Student: The target is trans-L-3-hydroxyproline dehydratase: MGASQEATQRQAAAPKHAPVRCCSASEETLSCGSHHRPDVIVDVLGFGKIKVDIGYGGAFYAYVSANKFGLDVCSSKTRDLVDAASAVTEAVKAQVKLHHPDSEDLAFLYGTILTDGNDAFSEEPTANICVFADAQVDRSPTGSGVTGRIALQYHKGLIQLNQTRTFKSGTTDSLFTGKAVKETICGDFKAVTVEVSGQAYYTGTAHFVFENEDMLKNGFFLK

The starting nanobody, numbered sequentially along its chain, is: EVQLVESGGGVVQPGGSLRLSCAASGFTVSNSIMYWYRQAAGIERELIASIFRGGSTYYVDSVKGRFTISRDNSENTMYLQMNSLRAEDTGLYYCTARVFEGDSYYSASGTDYWGQGTLVTVSS

Predicted starting complex, target first:
């Protein structure tokens, strides 16, 4: 039975040694999410002025729709998605100063999440691809990324407390759910406690049976 | 040494067409993200179009449907086909490339290079 093995999601944005638990079967993880810097304009070389949101859910991410780059998170080549996300990450690092209330060592952009642009609530999954660290692609929707995105959507009035939203990886189709369960404060920032739930998947699910090693290698970097 | 040399600019009537070329040396165009920028007099450079390493293309709204970016790997050259030209398309057109180090398929580290530009004038 095919399930993405890495869909247990290893804290794609795990802060140093922080226990972020998403993706175990039927387990729920609560984390503080903050909209931090919505609607920031950055100059992205090769694409001009791009509006991004910066959110925090255990790590800082920039969020922007792939269509700003003429790309689709579900069908475009991974190389092109990674190149676009990396350009955004470089632009944000160079042009936007981040602040973390607990430590300046945590005040850095971990990566960029390209979305399908569907920020308003829908019962249909919203797709994304997370590109973090040295251009690595998360095989899951990324638990800390879902946390920050829920906080952004709540801040913008696009979802309500206890409204569950489904998130899909554009590369593997793995699913997480997230919901803002209560308002809170994270340092100086208005925030929400976010519940993220996911399931463990073995790598063979999309191809079934015997392509597990190929799926892990190919599905992660080849489209 | 990396070089980008634009050519194909000139004077054309409104509604006309031009094809710009950007000959690259010192790197392989298929392992770079390449761009066309335009600068009109008194205005900052503006992005026109991009082509990614994997071949995906991007266009700003003002040229979408009229301009086509492409590359020819065998000639190591990028092109911009400009159709239905308008007076506001007048300007100096620059070829730009982000060139990645090594042979890594997913290397995120790149260096940006600019050409000297080729002038396009659209006038009656």
């Amino acid at each position: 039975m095919g399930a993405s093995q890495e869909a247990t999601q290893r804290q794609a944005a795990a802060p140093k040694h922080a226990p972020v638990r998403c993706c175990s079967a039927s387990e729920e993880t609560l984390s503080c999410g903050s909209h931090h810097r919505p609607d920031v304009i950055v100059d992205v070389l090769g694409f001009g002025k791009i509006k991004v949101d910066i959110g925090y859910g255990g790590a800082f991410y920039a969020y922007v729709s792939a269509n700003k780059f003429g790309l689709d998170v579900c069908s475009s080549k991974t190389r092109d998605l990674v190149d676009a996300a990396s350009a955004v990450t470089e632009a944000v690092k160079a042009q936007v100063k981040l602040h973390h209330p607990d430590s300046e060592d945590l005040a850095f952009l971990y990566g960029t999440i390209l979305t399908d642009g569907n920020d308003a609530f829908s019962e249909e999954p919203t797709a994304n691809i997370c590109v973090f660290a040295d251009a690595q692609v998360d095989r899951s929707p990324t638990g800390s990324g879902v946390t920050g995105r829920i906080a952004l959507q709540y801040h913008k009035g696009l979802i309500q407390l206890n409204q569950t939203r489904t998130f899909k990886s554009g590369t593997t189709d793995s699913l997480f759910t997230g919901k803002a369960v209560k308002e809170t404060i994270c340092g100086d920032f208005k925030a929400v406690t976010v519940e993220v739930s996911g399931q463990a998947y073995y790598t063979g699910t999309a191809h079934f049976v015997f392509e597990n090693e190929d799926m892990l290698k190919n599905g992660f970097f080849l489209k | 040494e990396v070089q980008l040399v634009e050519s194909g600019g000139g004077v054309v009537q409104p509604g006309g067409s031009l094809r710009l070329s950007c000959a690259a040396s010192g790197f392989t165009v298929s392992n770079s993200i390449m761009y066309w920028y335009r600068q009109a007099a008194g205005i900052e450079r503006e992005l026109i179009a991009s082509i990614f390493r994997g071949g995906s293309t991007y266009y700003v709204d003002s040229v979408k449907g009229r301009f086509t970016i492409s590359r020819d790997n065998s000639e190591n050259t990028m092109y911009l086909q400009m159709n239905s030209l308008r007076a506001e398309d007048t300007g100096l057109y620059y070829c730009t490339a982000r060139v990645f180090e090594g042979d890594s398929y997913y290397s995120a580290s790149g260096t940006d290079y600019w050409g000297q530009g080729t002038l396009v004038t659209v006038s009656s």

Every structure and binding effect discussed here is computed rather than measured.

Is predicted binding better after the binder substitutions Y35V, F52I and Y105Q, or not?

Tutor: Not. It's far worse, with no reliable pose. Beforehand, binder Tyr35 rests on target Gly46, binder Tyr105 on target Arg79, and binder Phe52 among target Phe47, Leu71, Asp80, Asp83 and Ala84. Losing three aromatic rings probably strips away too much packing, though none can be blamed alone.

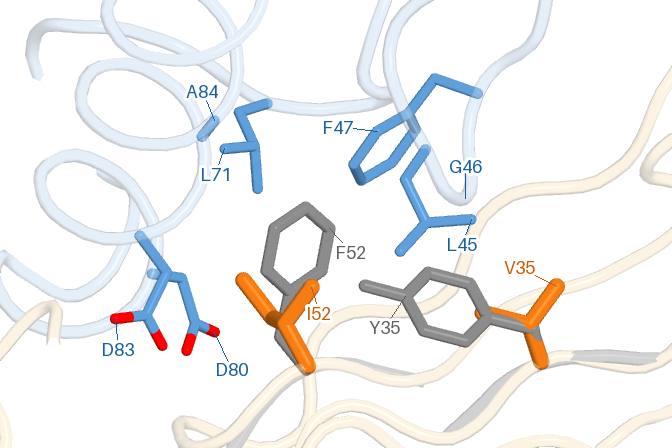
F52I and Y35V on the earlier pose near target Gly46, Phe47 and Leu71, with old side chains gray, new ones orange and target residues blue. Throughout, dashed lines are the polar contacts of just the one model drawn; the discussion ignores those that don't recur across predictions.

Student: Up, down or flat: how does D112Q affect predicted binding?

Tutor: Up, by a lot, and it becomes the working design. Both side chains at this CDR3 position lie against target Leu45, so the contacts don't explain the gain. A neutral amide may be easier than a charge to bury beside leucine.

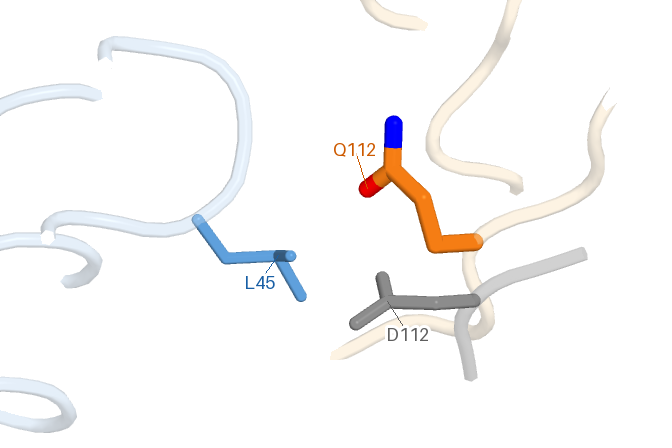
D112Q beside target Leu45.

Student: Is the mutant with Y35H, G54K and Y58L a gain or a loss?

Tutor: A large predicted loss, with no trustworthy placement. In the working design, binder Tyr35 covers target Gly46 and Phe47, binder Tyr58 meets target Phe69 and Gly70, and the binder's Gly54 backbone hydrogen-bonds to target Lys77 and Asp80. A lysine could crowd that turn, but its effect isn't isolated.

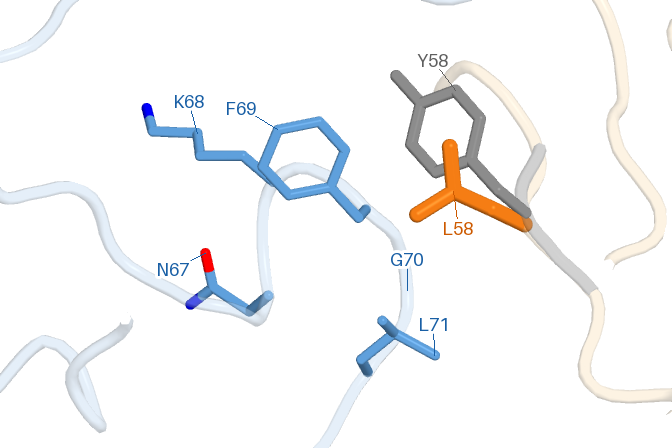
Y58L on the earlier pose, near target Lys68, Phe69 and Gly70.

Student: Tell me whether F100T gains or loses affinity.

Tutor: It loses predicted affinity. Binder Phe100 in CDR3 leans on target Asp83, whereas threonine finds no lasting partner, perhaps for lack of reach. New contacts elsewhere, including binder Tyr106 against target Ser86, don't make up the difference.

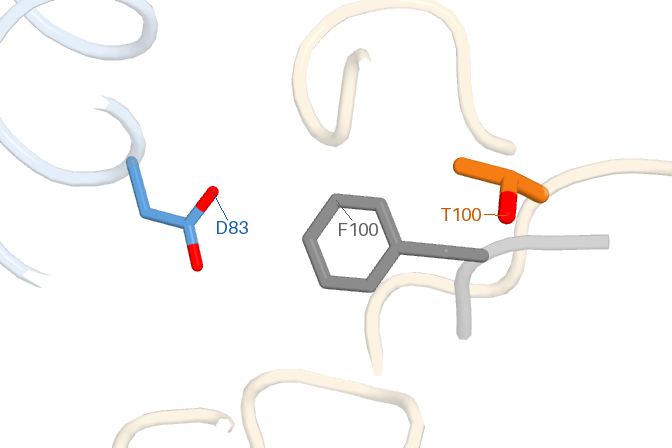
F100T beside target Asp83.

Student: Is binding better after I33R, G54Y and S56Y?

Tutor: No, it's predicted to be far worse, and no dependable pose emerges. Binder Ile33 in CDR1 normally touches target Asp83, while binder Gly54 and Ser56 in CDR2 hydrogen-bond to target Asp80. Three bulkier residues may simply not fit against that helix.

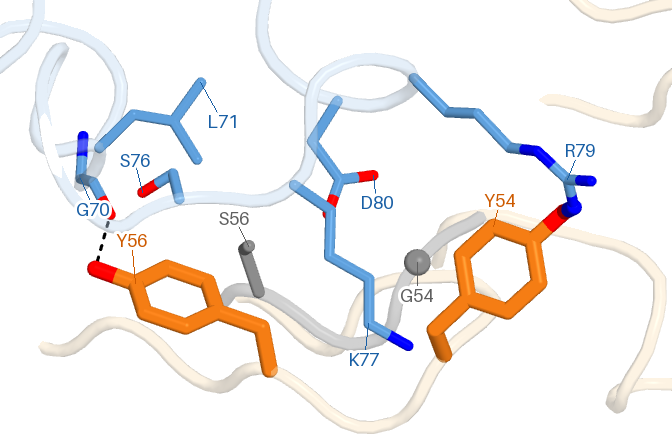
S56Y and G54Y near target Ser76, Lys77 and Asp80.

Student: Up, down or flat for R53N?

Tutor: Sharply down in the prediction. Binder Arg53 in CDR2 forms a salt bridge with target Asp83 while lying against the like-charged target Arg79. Asparagine still touches Arg79 and hydrogen-bonds to Asp83, and binder Asn31 gains a hydrogen bond to Arg79. The salt bridge apparently outweighs both those bonds and any relief from repulsion.

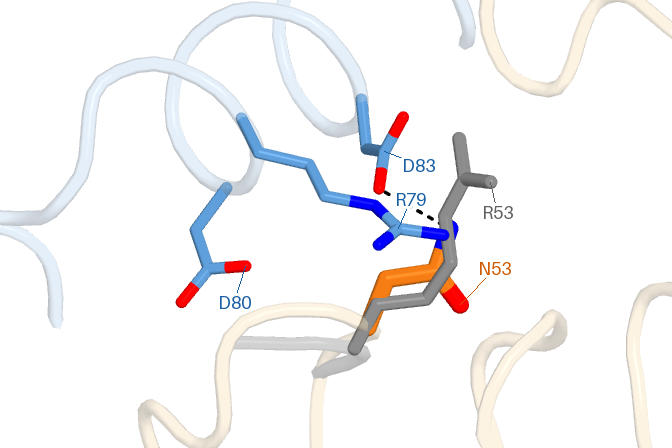
R53N with target Arg79, Asp80 and Asp83.

Student: In your view, is F100K a gain or a loss?

Tutor: Seemingly a loss, as modelled. Lysine might look like a partner for target Asp83, but it makes no stable contact, and the ring's packing disappears. Binder Arg98 picks up target Leu45 without rescuing the mutant.

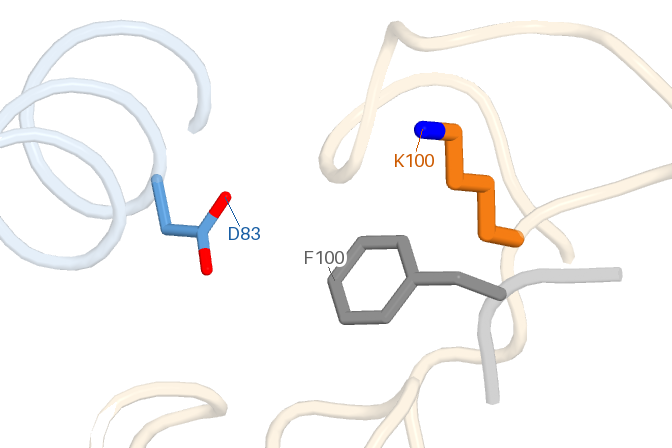
F100K beside target Asp83.

Student: Does the mutant with F52L, T57H and Y106M gain or lose affinity?

Tutor: It's expected to lose affinity. Binder Leu52 keeps target Phe47, Leu71 and Asp80 but no longer reaches Ala84, while binder positions 57 and 106 only graze the target before and after. Neighboring contacts shift too, with binder Tyr35 leaving target Phe47. A less well filled pocket is plausible, but unproven.

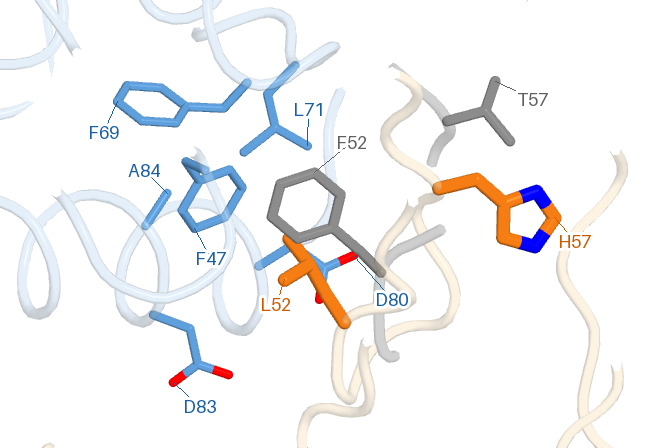
F52L and T57H near target Phe47, Phe69, Leu71 and Ala84.

Student: Is binding better after Y106F, or not?

Tutor: Not better; the prediction is about unchanged, so binder Tyr106 stays. Either ring just brushes target Asp134 and Ala135, which suggests the hydroxyl contributes little.

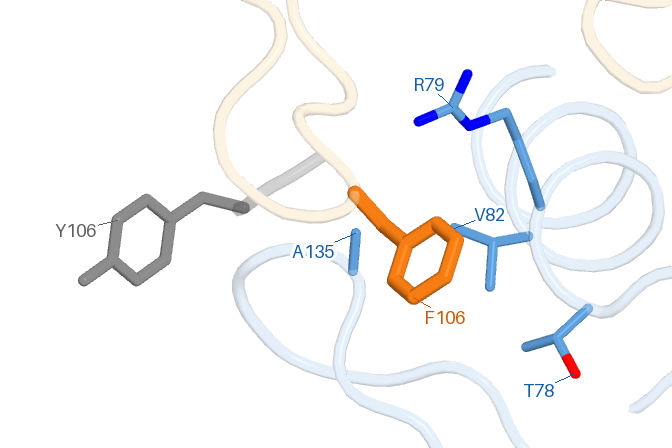
Y106F, with the old binder laid onto the new pose, near target Arg79, Val82 and Ala135.

Student: Does S56I send binding up, down or leave it flat?

Tutor: Far down, by the prediction, with no convincing pose. Binder Ser56 nestles against target Asp80 and hydrogen-bonds to it through both backbone and side chain. Isoleucine removes the hydroxyl and brings branched, greasy bulk toward a carboxylate, which probably breaks that anchor.

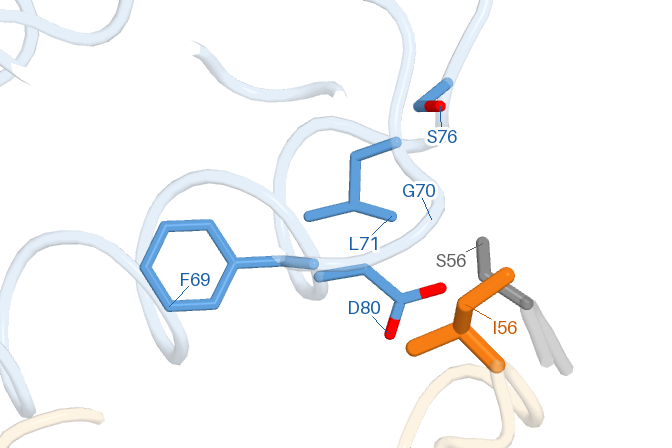
S56I near target Leu71, Ser76 and Asp80.

Student: Are I33L, F52Y and Q112D together a gain or a loss?

Tutor: A computed loss. Binder Leu33 still meets target Asp83, and binder Tyr52 retains the ring's packing while adding a hydrogen bond to the backbone of target Phe69. Binder Asp112 still touches target Leu45, but it reverses the earlier favorable substitution. That reversal is a likely cause, so tyrosine at 52 can't be judged separately.

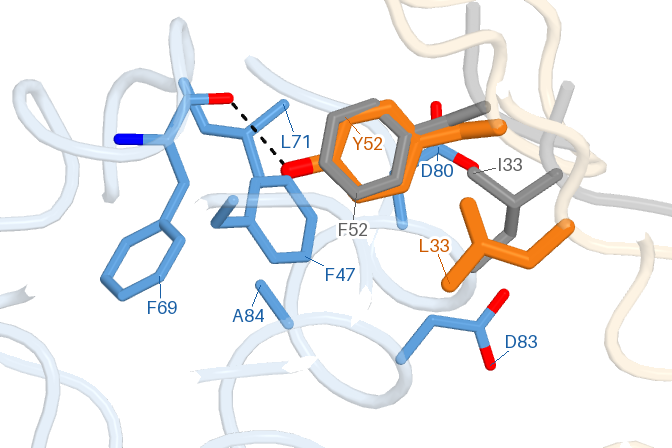
F52Y and I33L near target Phe47, Phe69 and Asp83.

Student: Tell me whether combining F52I, R53Q and R98L gains or loses affinity.

Tutor: It loses a great deal of predicted affinity and can't be placed with confidence. It gives up the binder's Phe52 ring and the salt bridges from binder Arg53 to target Asp83 and binder Arg98 to target Glu90. R53N suggests that losing Arg53 could account for much of this.

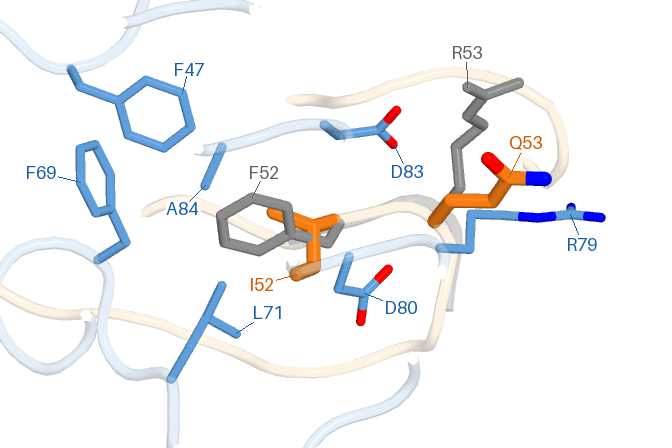
F52I and R53Q on the earlier pose, near target Phe47, Arg79 and Asp83.

Student: Is binding better after Y58S?

Tutor: Better, yes, as predicted, and it joins D112Q in the working design. Binder Tyr58 in CDR2 lies on the target loop at Phe69 and Gly70, which serine only skims. Binder Arg98 gains packing with target Leu45, while binder Tyr37 loses packing with target Gly46. These contacts give no clear reason; perhaps the smaller residue lets the binder settle more comfortably.

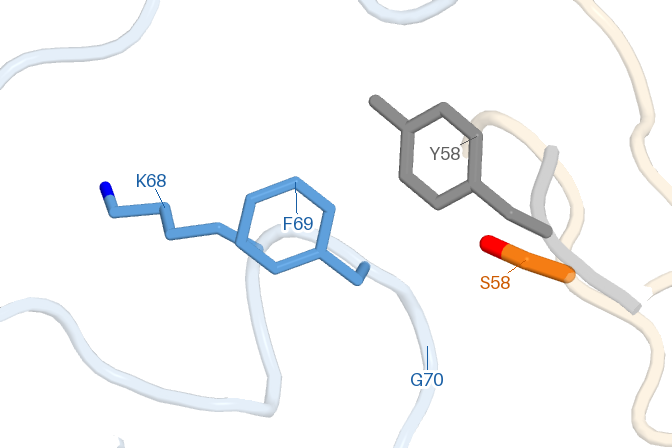
Y58S beside target Lys68, Phe69 and Gly70.

Student: Up, down or flat with G55T, R98K and Y106F?

Tutor: Essentially flat in the prediction, so none is kept. Binder position 55 stays at the fringe of target Asp80. Binder Lys98 holds target Leu45 but drops Ala87, and binder residue 106 loosens against target Asp134. Keeping a positive charge and a ring may be why the set is tolerated.

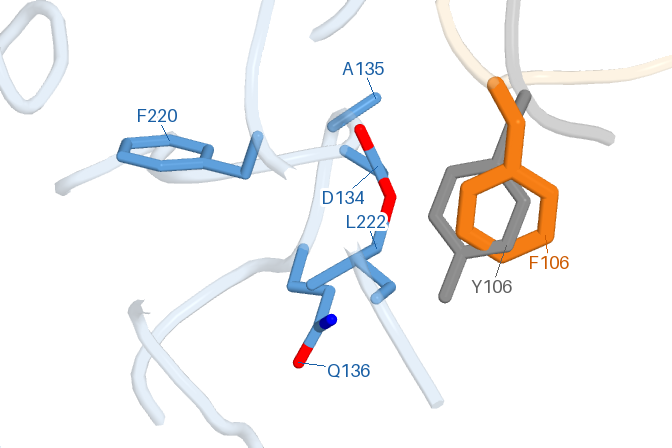
Y106F near target Asp134, Ala135 and Gln136.

Student: Would you call S104G, A108I and S109G a gain or a loss?

Tutor: A predicted gain, and all three enter the working design. None of these CDR3 positions has a steady contact beforehand. Now the binder's Gly109 backbone hydrogen-bonds to target Glu90, binder Ile108 grazes target Glu90 and Asp134, and binder Gly104 grazes target Arg79.

Nearby, binder Arg98 regains its salt bridge to target Glu90, binder Tyr105 makes a backbone hydrogen bond to target Arg79, and binder Ser107 meets target Asp83. The glycines may let the loop bend closer to the helix, though the credit belongs to the set.

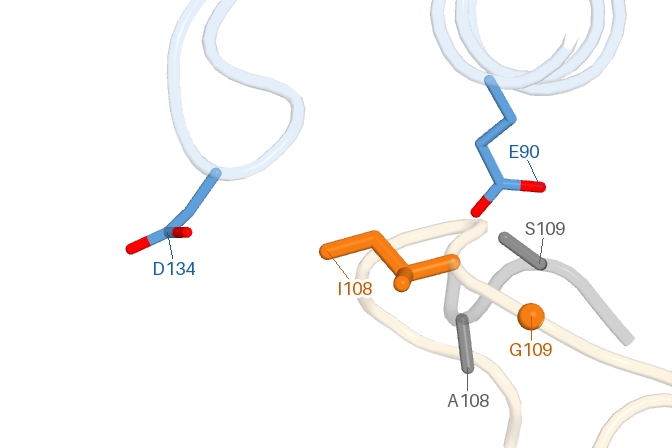
S109G and A108I with target Glu90 and Asp134.

Student: Does F100N gain or lose affinity?

Tutor: Neither; predicted affinity is about the same, and binder Phe100 stays. Its ring now only brushes target Asp83, so there may be less to lose than with F100T or F100K. Asparagine holds no steady contact. Binder Ser107 and Gly109 lose their hydrogen bonds, perhaps offset by gains that include binder Arg98 bonding to the backbone of target Leu45.

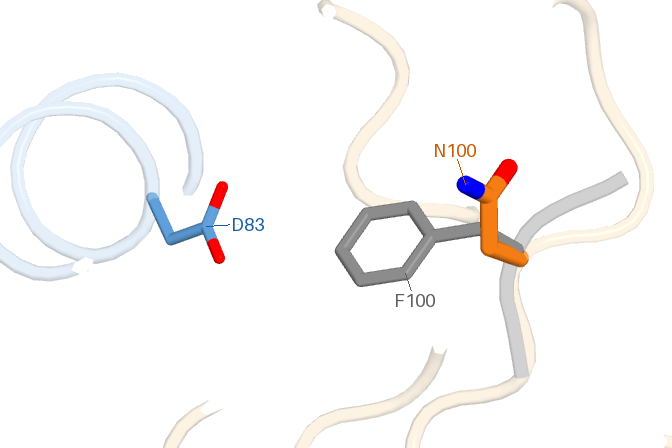
F100N beside target Asp83.

Student: Is binding better after F52M, or not?

Tutor: Not. It's modelled as worse. Methionine reaches the same target residues, Phe47, Leu71, Asp80 and Ala84. Elsewhere, binder Tyr105 loses its backbone bond to target Arg79 while binder Arg53 gains one to target Asp80. The contacts alone don't settle it, but a rigid, flat ring probably fills this pocket better than a flexible chain.

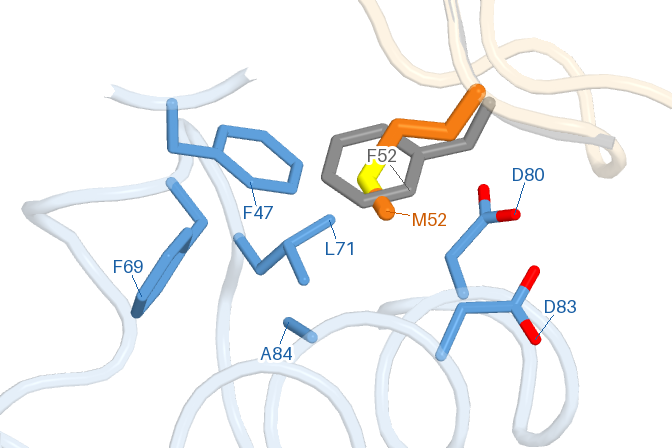
F52M among target Phe47, Leu71, Asp80 and Ala84.

Student: Which design is best overall?

Tutor: The one carrying Y58S, S104G, A108I, S109G and D112Q. It is predicted to bind far better than the start, with a confidently modelled interface: EVQLVESGGGVVQPGGSLRLSCAASGFTVSNSIMYWYRQAAGIERELIASIFRGGSTSYVDSVKGRFTISRDNSENTMYLQMNSLRAEDTGLYYCTARVFEGDGYYSIGGTQYWGQGTLVTVSS

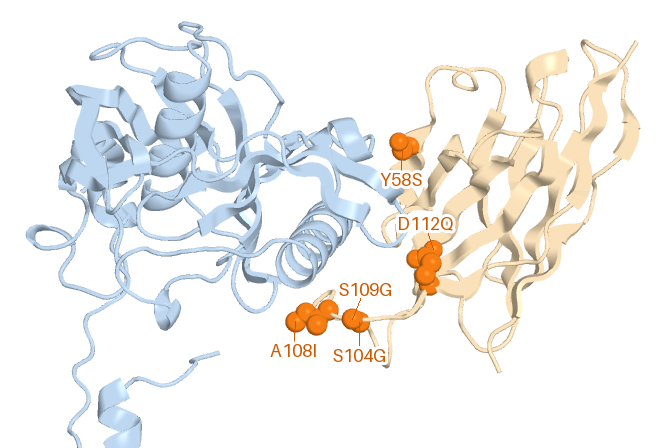
The final complex, with the target pale blue, the binder pale orange and side chains that differ from the start as orange spheres.

Student: What does this target want from a binder?

Tutor: The predictions favor a CDR2 matched to the target's acidic helix and the hydrophobic pocket beside it. That means phenylalanine at binder 52 against target Phe47, Leu71 and Ala84, arginine at binder 53 for target Asp83, and the binder's small Gly54 and Ser56 hydrogen-bonding to target Asp80. Binder Tyr35 and Tyr37 hold the edge at target Gly46, though neither is tested alone, and serine is preferred to tyrosine at binder 58.

In CDR3, they favor neutral glutamine at binder 112 beside target Leu45, and a glycine-containing loop that brings binder Arg98 and the Gly109 backbone to target Glu90. Binder 106 accepts phenylalanine as well as tyrosine.

On the binder, they argue against aspartate at 112, a non-aromatic residue at 52, losing the charge at 53, hydrophobic bulk at 56, and removing Phe100 while it still rests firmly on target Asp83.